Client: Which surface does this binder cover? The target is a transposase IS204/IS1001/IS1096/IS1165 zinc-finger domain-containing protein from Pseudomonadota, possibly just one domain.

Target sequence: MSQIDSILGIDGLEVLRVDRGSAIHVWAKPKRRMDCIHCQYSPIRIKATHERTLKHTRQGNQLMVLHLSVPKYHCLNCNHYFRHPFKGIRPRHRATECFRLEIFEAHDGGISQHKLSLTHHISSATVERWYHHHLNKRISELSGRSCPIVLGIDEHFFSRK

Starting 89-residue minibinder: MSLSEEEYRRMLEEFRRVLREGRLSIREALREFIARYYEPFGVVVEDVEEDEEGVSVYVKVRGRLKEIPVDADSPEDRLLMVRLVLEPR

Here is the predicted structure of the unmutated complex.
Amino acid sequence: MSQIDSILGIDGLEVLRVDRGSAIHVWAKPKRRMDCIHCQYSPIRIKATHERTLKHTRQGNQLMVLHLSVPKYHCLNCNHYFRHPFKGIRPRHRATECFRLEIFEAHDGGISQHKLSLTHHISSATVERWYHHHLNKRISELSGRSCPIVLGIDEHFFSRK
Amino acid sequence: MSLSEEEYRRMLEEFRRVLREGRLSIREALREFIARYYEPFGVVVEDVEEDEEGVSVYVKVRGRLKEIPVDADSPEDRLLMVRLVLEPR
């Protein structure tokens, strides 16, 4: 992995360009083509490419804007179409999963929604939605464990309200 | 190919005023102001969508579709994202 490709901390991306201005702009594409996700056949064609724009984790308190090339593939063996799957980037999300986790951890650690909205340039409502989503996910993971042995207190969980 | 600081400040002041007065929704204002100020740079607004992830503006620049995520609390931060995407430096 080249050092410039590691600037994002996301596997499987090749960095094409970095511009530093009021924000850090990174243009990236998939490092490698992949086999068909349906039938594992190698000869796939790029049918189209579109660009996504995502917020990514800040560097030196500067916002990072990821301009991501997303190929749509056509498999010649099974005739299915699919878009390149990326690690740490979900379809229709407008920020990387690292960025979303950073927001969750900061809010969970006591930083207000308002302060996060100022420093990370997202809405307070989005901070709240992401916080509750991840909190519910963690509660679900804890409930999946067999446990009356975790605490002597009943299973009343703290809520943010 | 960028707005001068004076043009940007004027855009922002007018954008804030229109939203404060309630004449246009966020989506209508984003469409109108991006079209007005960035049309000279070849930017065409295709759509403005609102969903659970917030508001995004879709533009064509030299025939290529770009998404601008504008989810923010303040008019300043919404236009900041517009500027960052349309005027990378």

Consultant: It covers a largely basic surface: the target's strands around H25 and T53, its loops at R94 and H121, and helical residues including R100 and R129. Every structure and binding outcome here is a computational prediction, not a measurement. I always mark target residues as such; all others belong to the binder.

Client: The starting design is our incumbent, the best so far. What does E67Q do? In strand 3, E67 forms a salt bridge with target R94 and a backbone hydrogen bond to target T53.

Consultant: Predicted binding is essentially unchanged, and the incumbent stays. Glutamine only grazes those residues, suggesting that this salt bridge is dispensable.

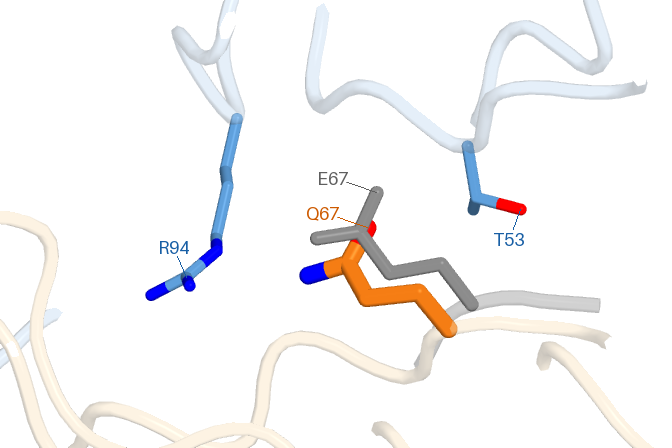
E67Q beside target T53 and R94, with the old side chain gray, the new one orange and target residues blue. Here and below, any dashes link polar atoms that lie close in one sampled model; some don't hold up in repeat predictions, and the text doesn't count them.

Client: And S56T+K66I+L84A? S56 in strand 2 hydrogen-bonds to target R94, K66 in strand 3 pairs with target E51, and L84 in helix 3 contacts target S22, A23 and H25.

Consultant: This mutant is a large predicted loss, with no reliable placement on the target. Removing a charge pair and shrinking a hydrophobic side chain could both hurt, but their effects cannot be separated.

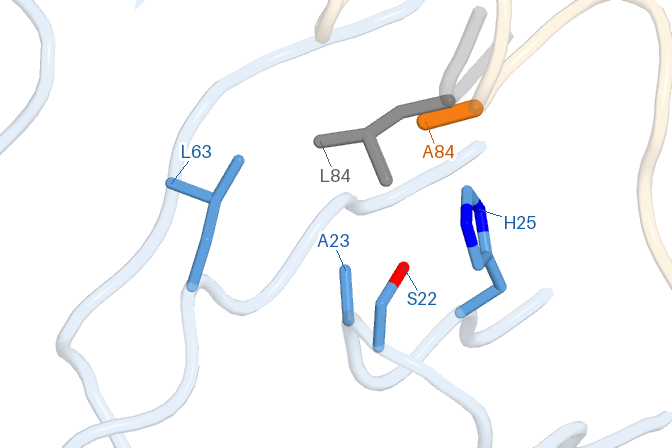
L84A with target S22, A23, H25 and L63.

Client: What about E53D? This loop glutamate rests against target H93 and R94 and forms a salt bridge with target R100.

Consultant: Predicted binding is improved, making this the incumbent. D53 forms a salt bridge with target R129 and a backbone hydrogen bond to target T126, while E52 settles against target R129. The shorter acid may suit that helix in this setting, although some polar contacts elsewhere disappear.

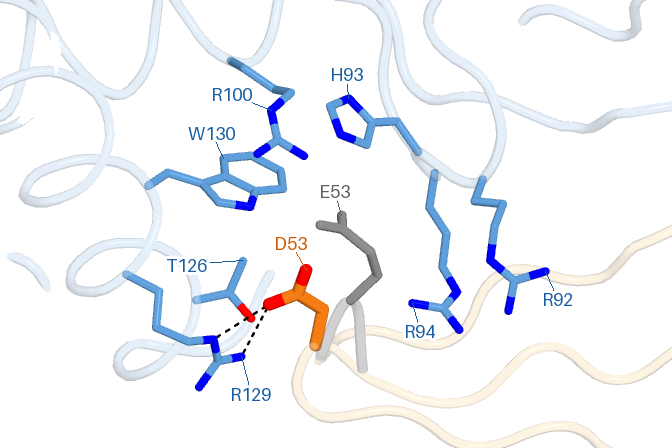
E53D with target H93, R94, R100, T126 and R129.

Client: How does R17E+V48S+D53E fare? R17 in helix 1 and V48 in strand 1 lack stable target contacts, while D53 holds target T126 and R129.

Consultant: It brings a large predicted gain and becomes the incumbent. The restored E53 bridges target R100 and R129, hydrogen-bonds to target W130 and regains its backbone bond to target R94. E17 and S48 make no lasting contact. Since the starting design also has E53, one or both probably help indirectly.

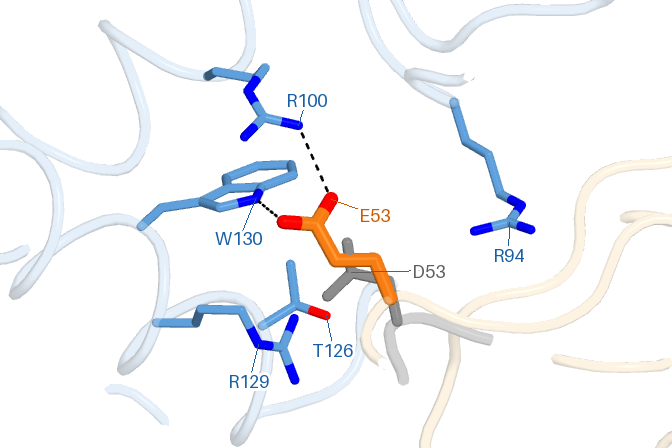
D53E with target R94, R100, T126, R129 and W130.

Client: What happens with E53D+V55F+P69I? E53 has those new contacts, the backbone of V55 in strand 2 bonds to target R94, and P69 in strand 3 lies against target T53 and R94.

Consultant: Predicted binding is reduced. The binder shifts: D53 and I69 meet target R92, F55 only brushes it, and D51 trades its salt bridge with target R94 for one with target R92. The bulkier residues may disturb the fit, but no single mutation can be blamed.

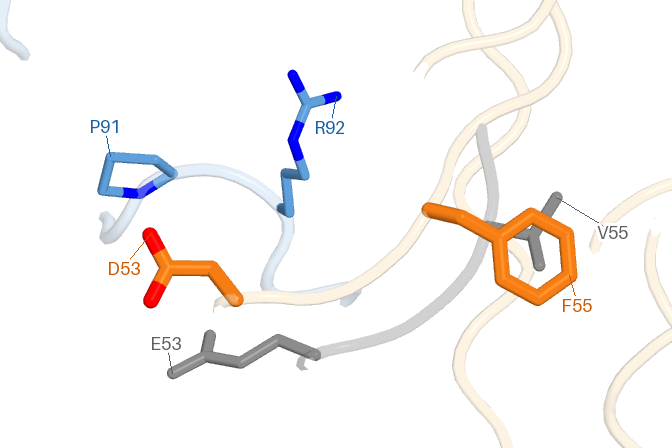
E53D+V55F near target P91 and R92, with the old binder laid onto the new pose.

Client: And A72H? This loop alanine scarcely reaches target H121, I122 and S123.

Consultant: That is predicted to be damaging. Histidine leans on target H121 and hydrogen-bonds to its backbone, but E53 loses contacts with target R94 and R129. Accommodating the ring may pull the other loop out of position.

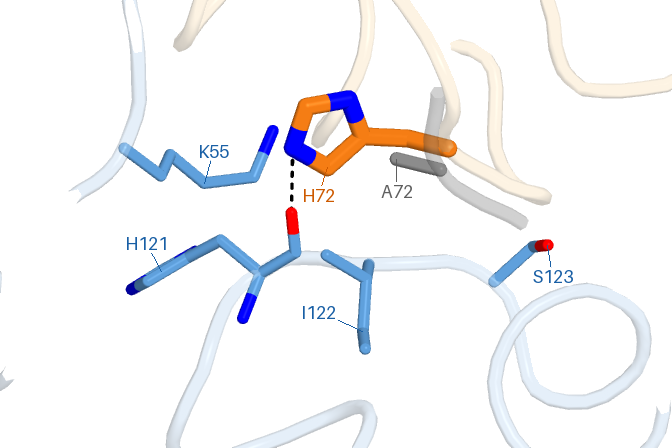
A72H with target H121, I122 and S123.

Client: What does P69L do, where proline lies against target T53 and R94?

Consultant: Predicted binding is greatly reduced. Leucine keeps only the contact with target R94, and E53 loses interactions with target R94, R129 and W130. Proline's compact, rigid ring probably helps align this region.

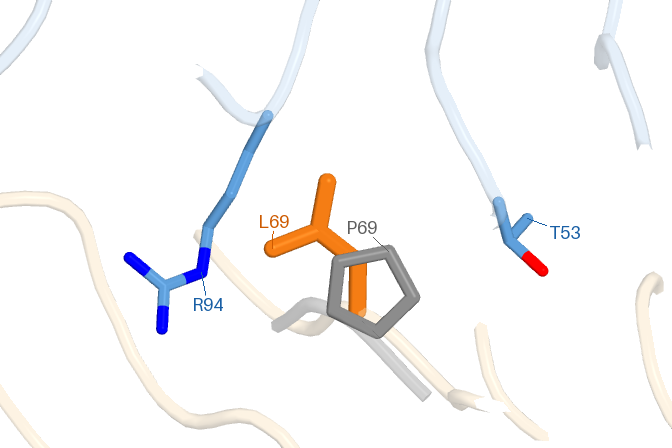
P69L with target T53 and R94.

Client: How about E52D? This loop residue touches target R129 and bonds to it through the backbone.

Consultant: It is predicted to be tolerated, without displacing the incumbent. Aspartate preserves those contacts and adds a salt bridge to target R129. That charge pair may barely repay the cost of shedding water.

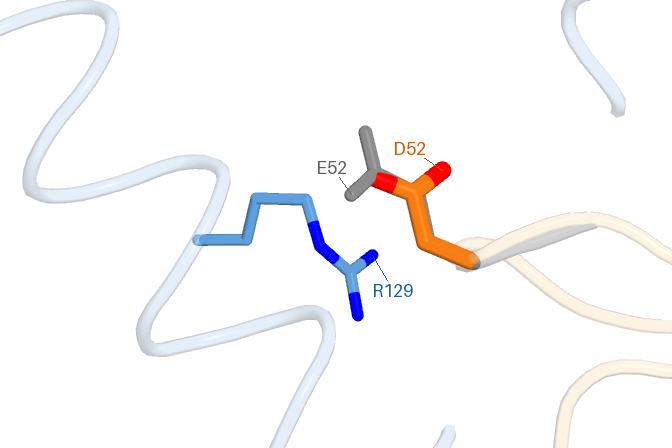
E52D beside target R129.

Client: And R89M? The terminal arginine's backbone hydrogen-bonds with target S22.

Consultant: The result is a predicted loss. M89 has no persistent target contact, and L65 leaves target H50. Although the original bonds use the backbone, arginine may help position the tail to make them.

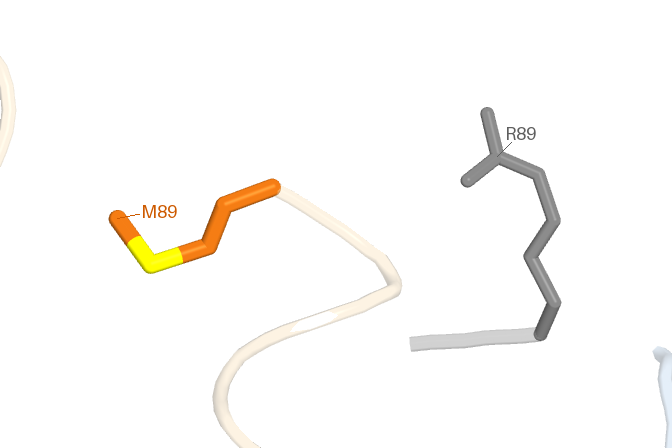
R89M, with the old binder laid onto the new pose and no target residue close enough to draw.

Client: What about L84Y? In the incumbent, this helix 3 leucine rests on target H25.

Consultant: It is predicted to be advantageous, and the incumbent now carries R17E+V48S+L84Y. Tyrosine lies against target A23, H25 and V65 and hydrogen-bonds to target S22. A broad ring with a polar tip appears to suit this partly hydrophobic patch and its polar edge.

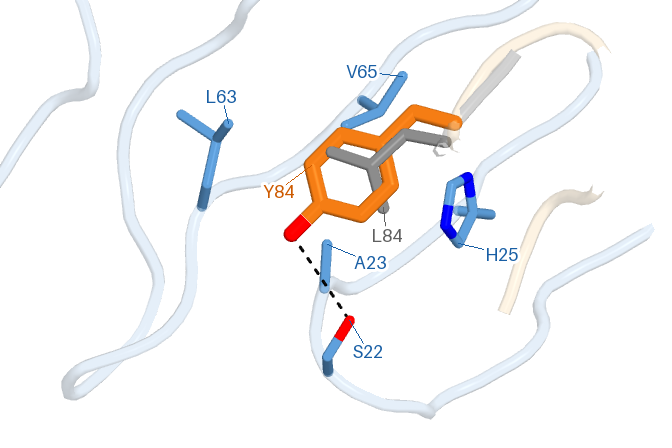
L84Y with target S22, A23, H25 and V65.

Client: What does S48V do? It restores the starting residue at a strand 1 position with no stable target contact.

Consultant: Predicted binding is sharply reduced. Valine makes no lasting contact either, yet E52 and E53 lose their packing against target R129, and E53 its hydrogen bond to target W130. This isolates a contribution from S48. It may influence how the following loop sits, though the contacts do not reveal how.

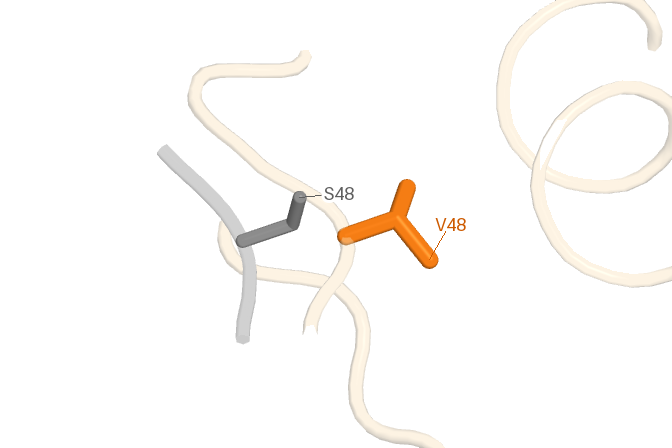
S48V, with no target residue close enough to draw.

Client: And E67A? E67 now shares a backbone-to-backbone hydrogen bond with target E51.

Consultant: Predicted binding is about the same, so the incumbent stays. Alanine preserves that bond. Together with E67Q, this suggests that the backbone matters more here than the acid.

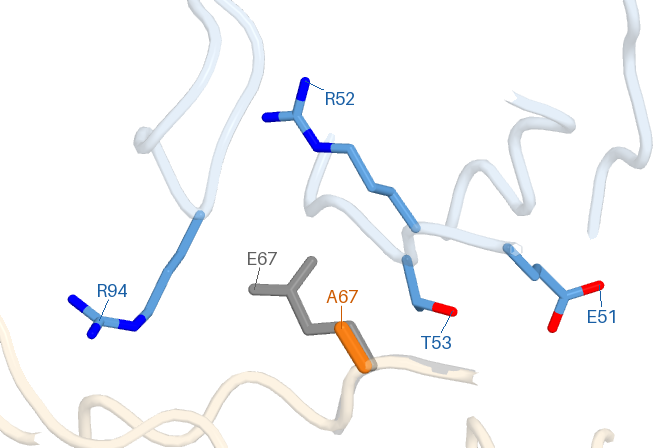
E67A with target E51, R52, T53 and R94.

Client: How does E53Y+D73N+V85I fare? E53 engages target R94, R100, R129 and W130, loop residue D73 hydrogen-bonds to target S124, and V85 in helix 3 touches target T53.

Consultant: It is predicted to be very damaging, and no dependable bound arrangement emerges. Removing acids that face a basic surface is a plausible cause, but none of these mutations is seen alone.

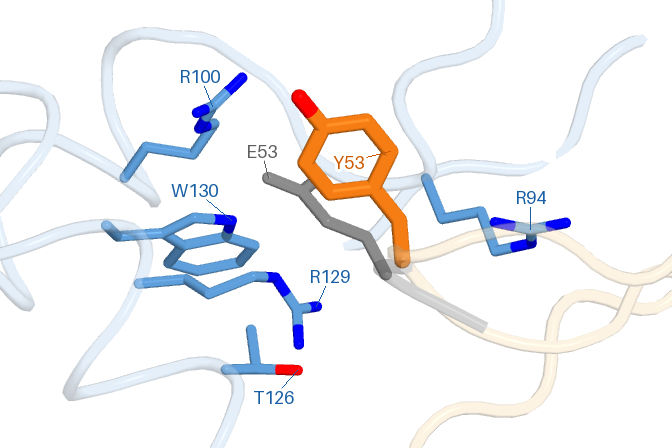
E53Y with target R94, R100, R129 and W130.

Client: What about D77S? This helix 3 aspartate touches and hydrogen-bonds to target H121.

Consultant: The mutation is predicted to be tolerated, but is not carried forward. Serine maintains the same interactions, so a small polar group seems sufficient without the charge.

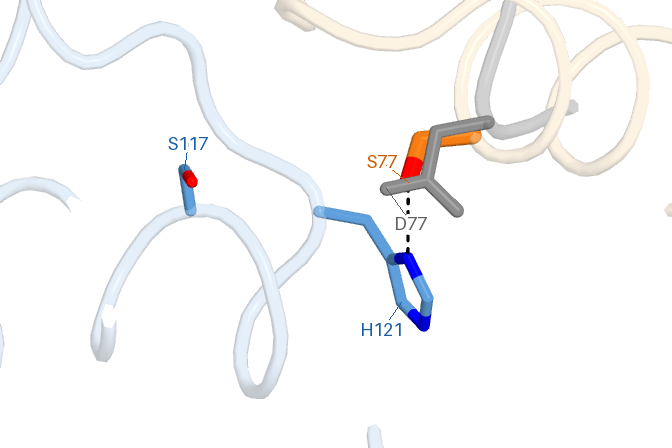
D77S with target S117 and H121.

Client: And V55W, where the valine's backbone bonds to target R94?

Consultant: That is a large predicted loss. Tryptophan hardly reaches target R94, and E53 loses contacts with target R94, R129 and W130. Its bulk probably distorts the adjoining loop, which would also fit the mutant containing V55F.

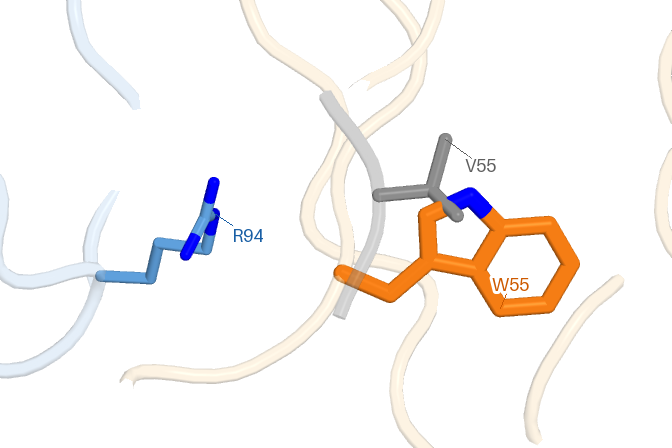
V55W beside target R94.

Client: What happens with S56T alone? The serine hydrogen-bonds to target R94.

Consultant: Predicted binding is effectively unchanged, and the incumbent remains. Threonine also has a hydroxyl and keeps the bond. The earlier loss with S56T+K66I+L84A therefore more likely involves K66I, L84A or the combination.

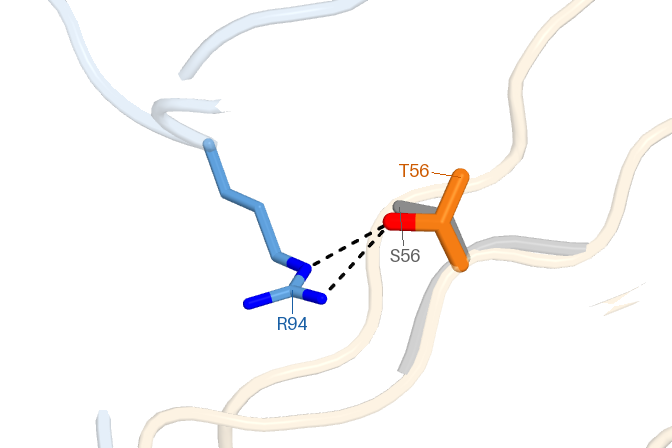
S56T beside target R94.

Client: How about E52Q? E52 still lies against target R129 and bonds to it through the backbone.

Consultant: There is no clear predicted gain or loss, so E52 stays. Glutamine retains the backbone bond, though not the packing. Given the similar result for E52D, charge seems unimportant here.

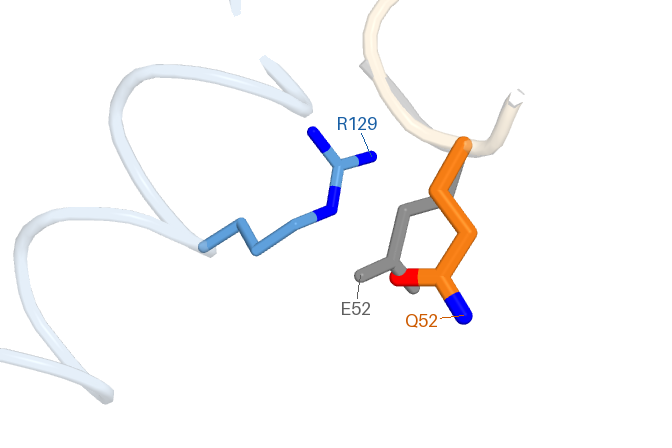
E52Q beside target R129.

Client: And L65D+E67Y+P69V, all in strand 3? L65 rests on target H50, the L65 and E67 backbones pair with target E51, and P69 touches target T53 and R94.

Consultant: Predicted binding is greatly reduced. D65 and Y67 only skim the target, the backbone pairing disappears, and V69 retains just target R94. E53 also loses target R100 and W130. Disrupted strand pairing may explain it, though P69L suggests that replacing proline could suffice.

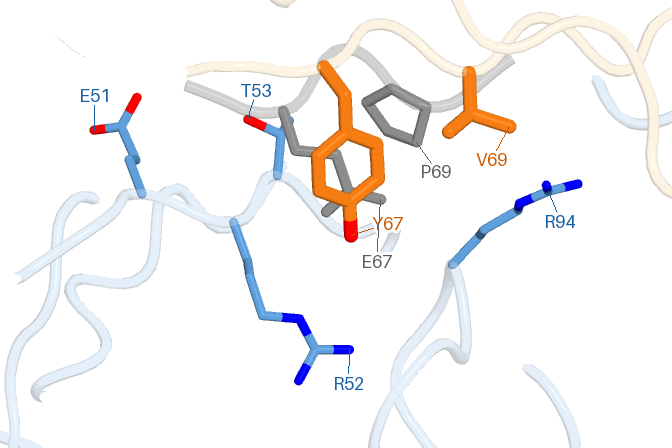
E67Y+P69V with target E51, R52, T53 and R94.

Client: Which design is best overall?

Consultant: The incumbent carrying R17E+V48S+L84Y, with a confidently modelled interface and a large predicted gain over the start.

Its sequence: MSLSEEEYRRMLEEFREVLREGRLSIREALREFIARYYEPFGVVVEDSEEDEEGVSVYVKVRGRLKEIPVDADSPEDRLLMVRYVLEPR

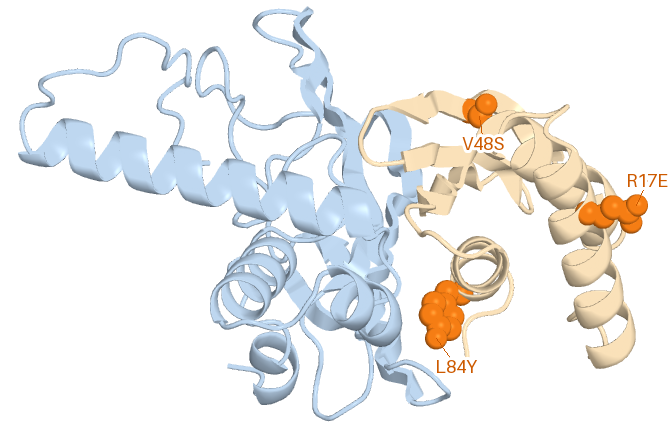
The final complex, with the target pale blue, the binder pale orange and side chains that differ from the start as orange spheres.

Client: What does this target want from a binder?

Consultant: The predictions favor an acidic loop against its arginines. D51 pairs with target R94, which also bonds to S56 and the backbone of positions 53 to 55. Position 53 favors an acid: aspartate helps in the starting design, but the best design uses glutamate to reach target R100 and W130. Serine is preferred over valine at 48, apparently supporting this loop indirectly.

They also favor backbone pairing of 65 and 67 with target E51, proline at 69, and tyrosine at 84 against the patch around target H25. In the best design, K66 pairs with target E51, D71 and D73 hydrogen-bond around target S123 and S124, and R89 holds the tail near target S22. Positions 52 and 67 tolerate losing their charge, while 56 and 77 accept other small hydrogen-bonding residues.

The predictions argue against bulk at 55 or 72, replacing P69, and methionine at 89. Many damaging mutants share a loss of E53 contacts, so judge any new local contact by what happens across the rest of the interface.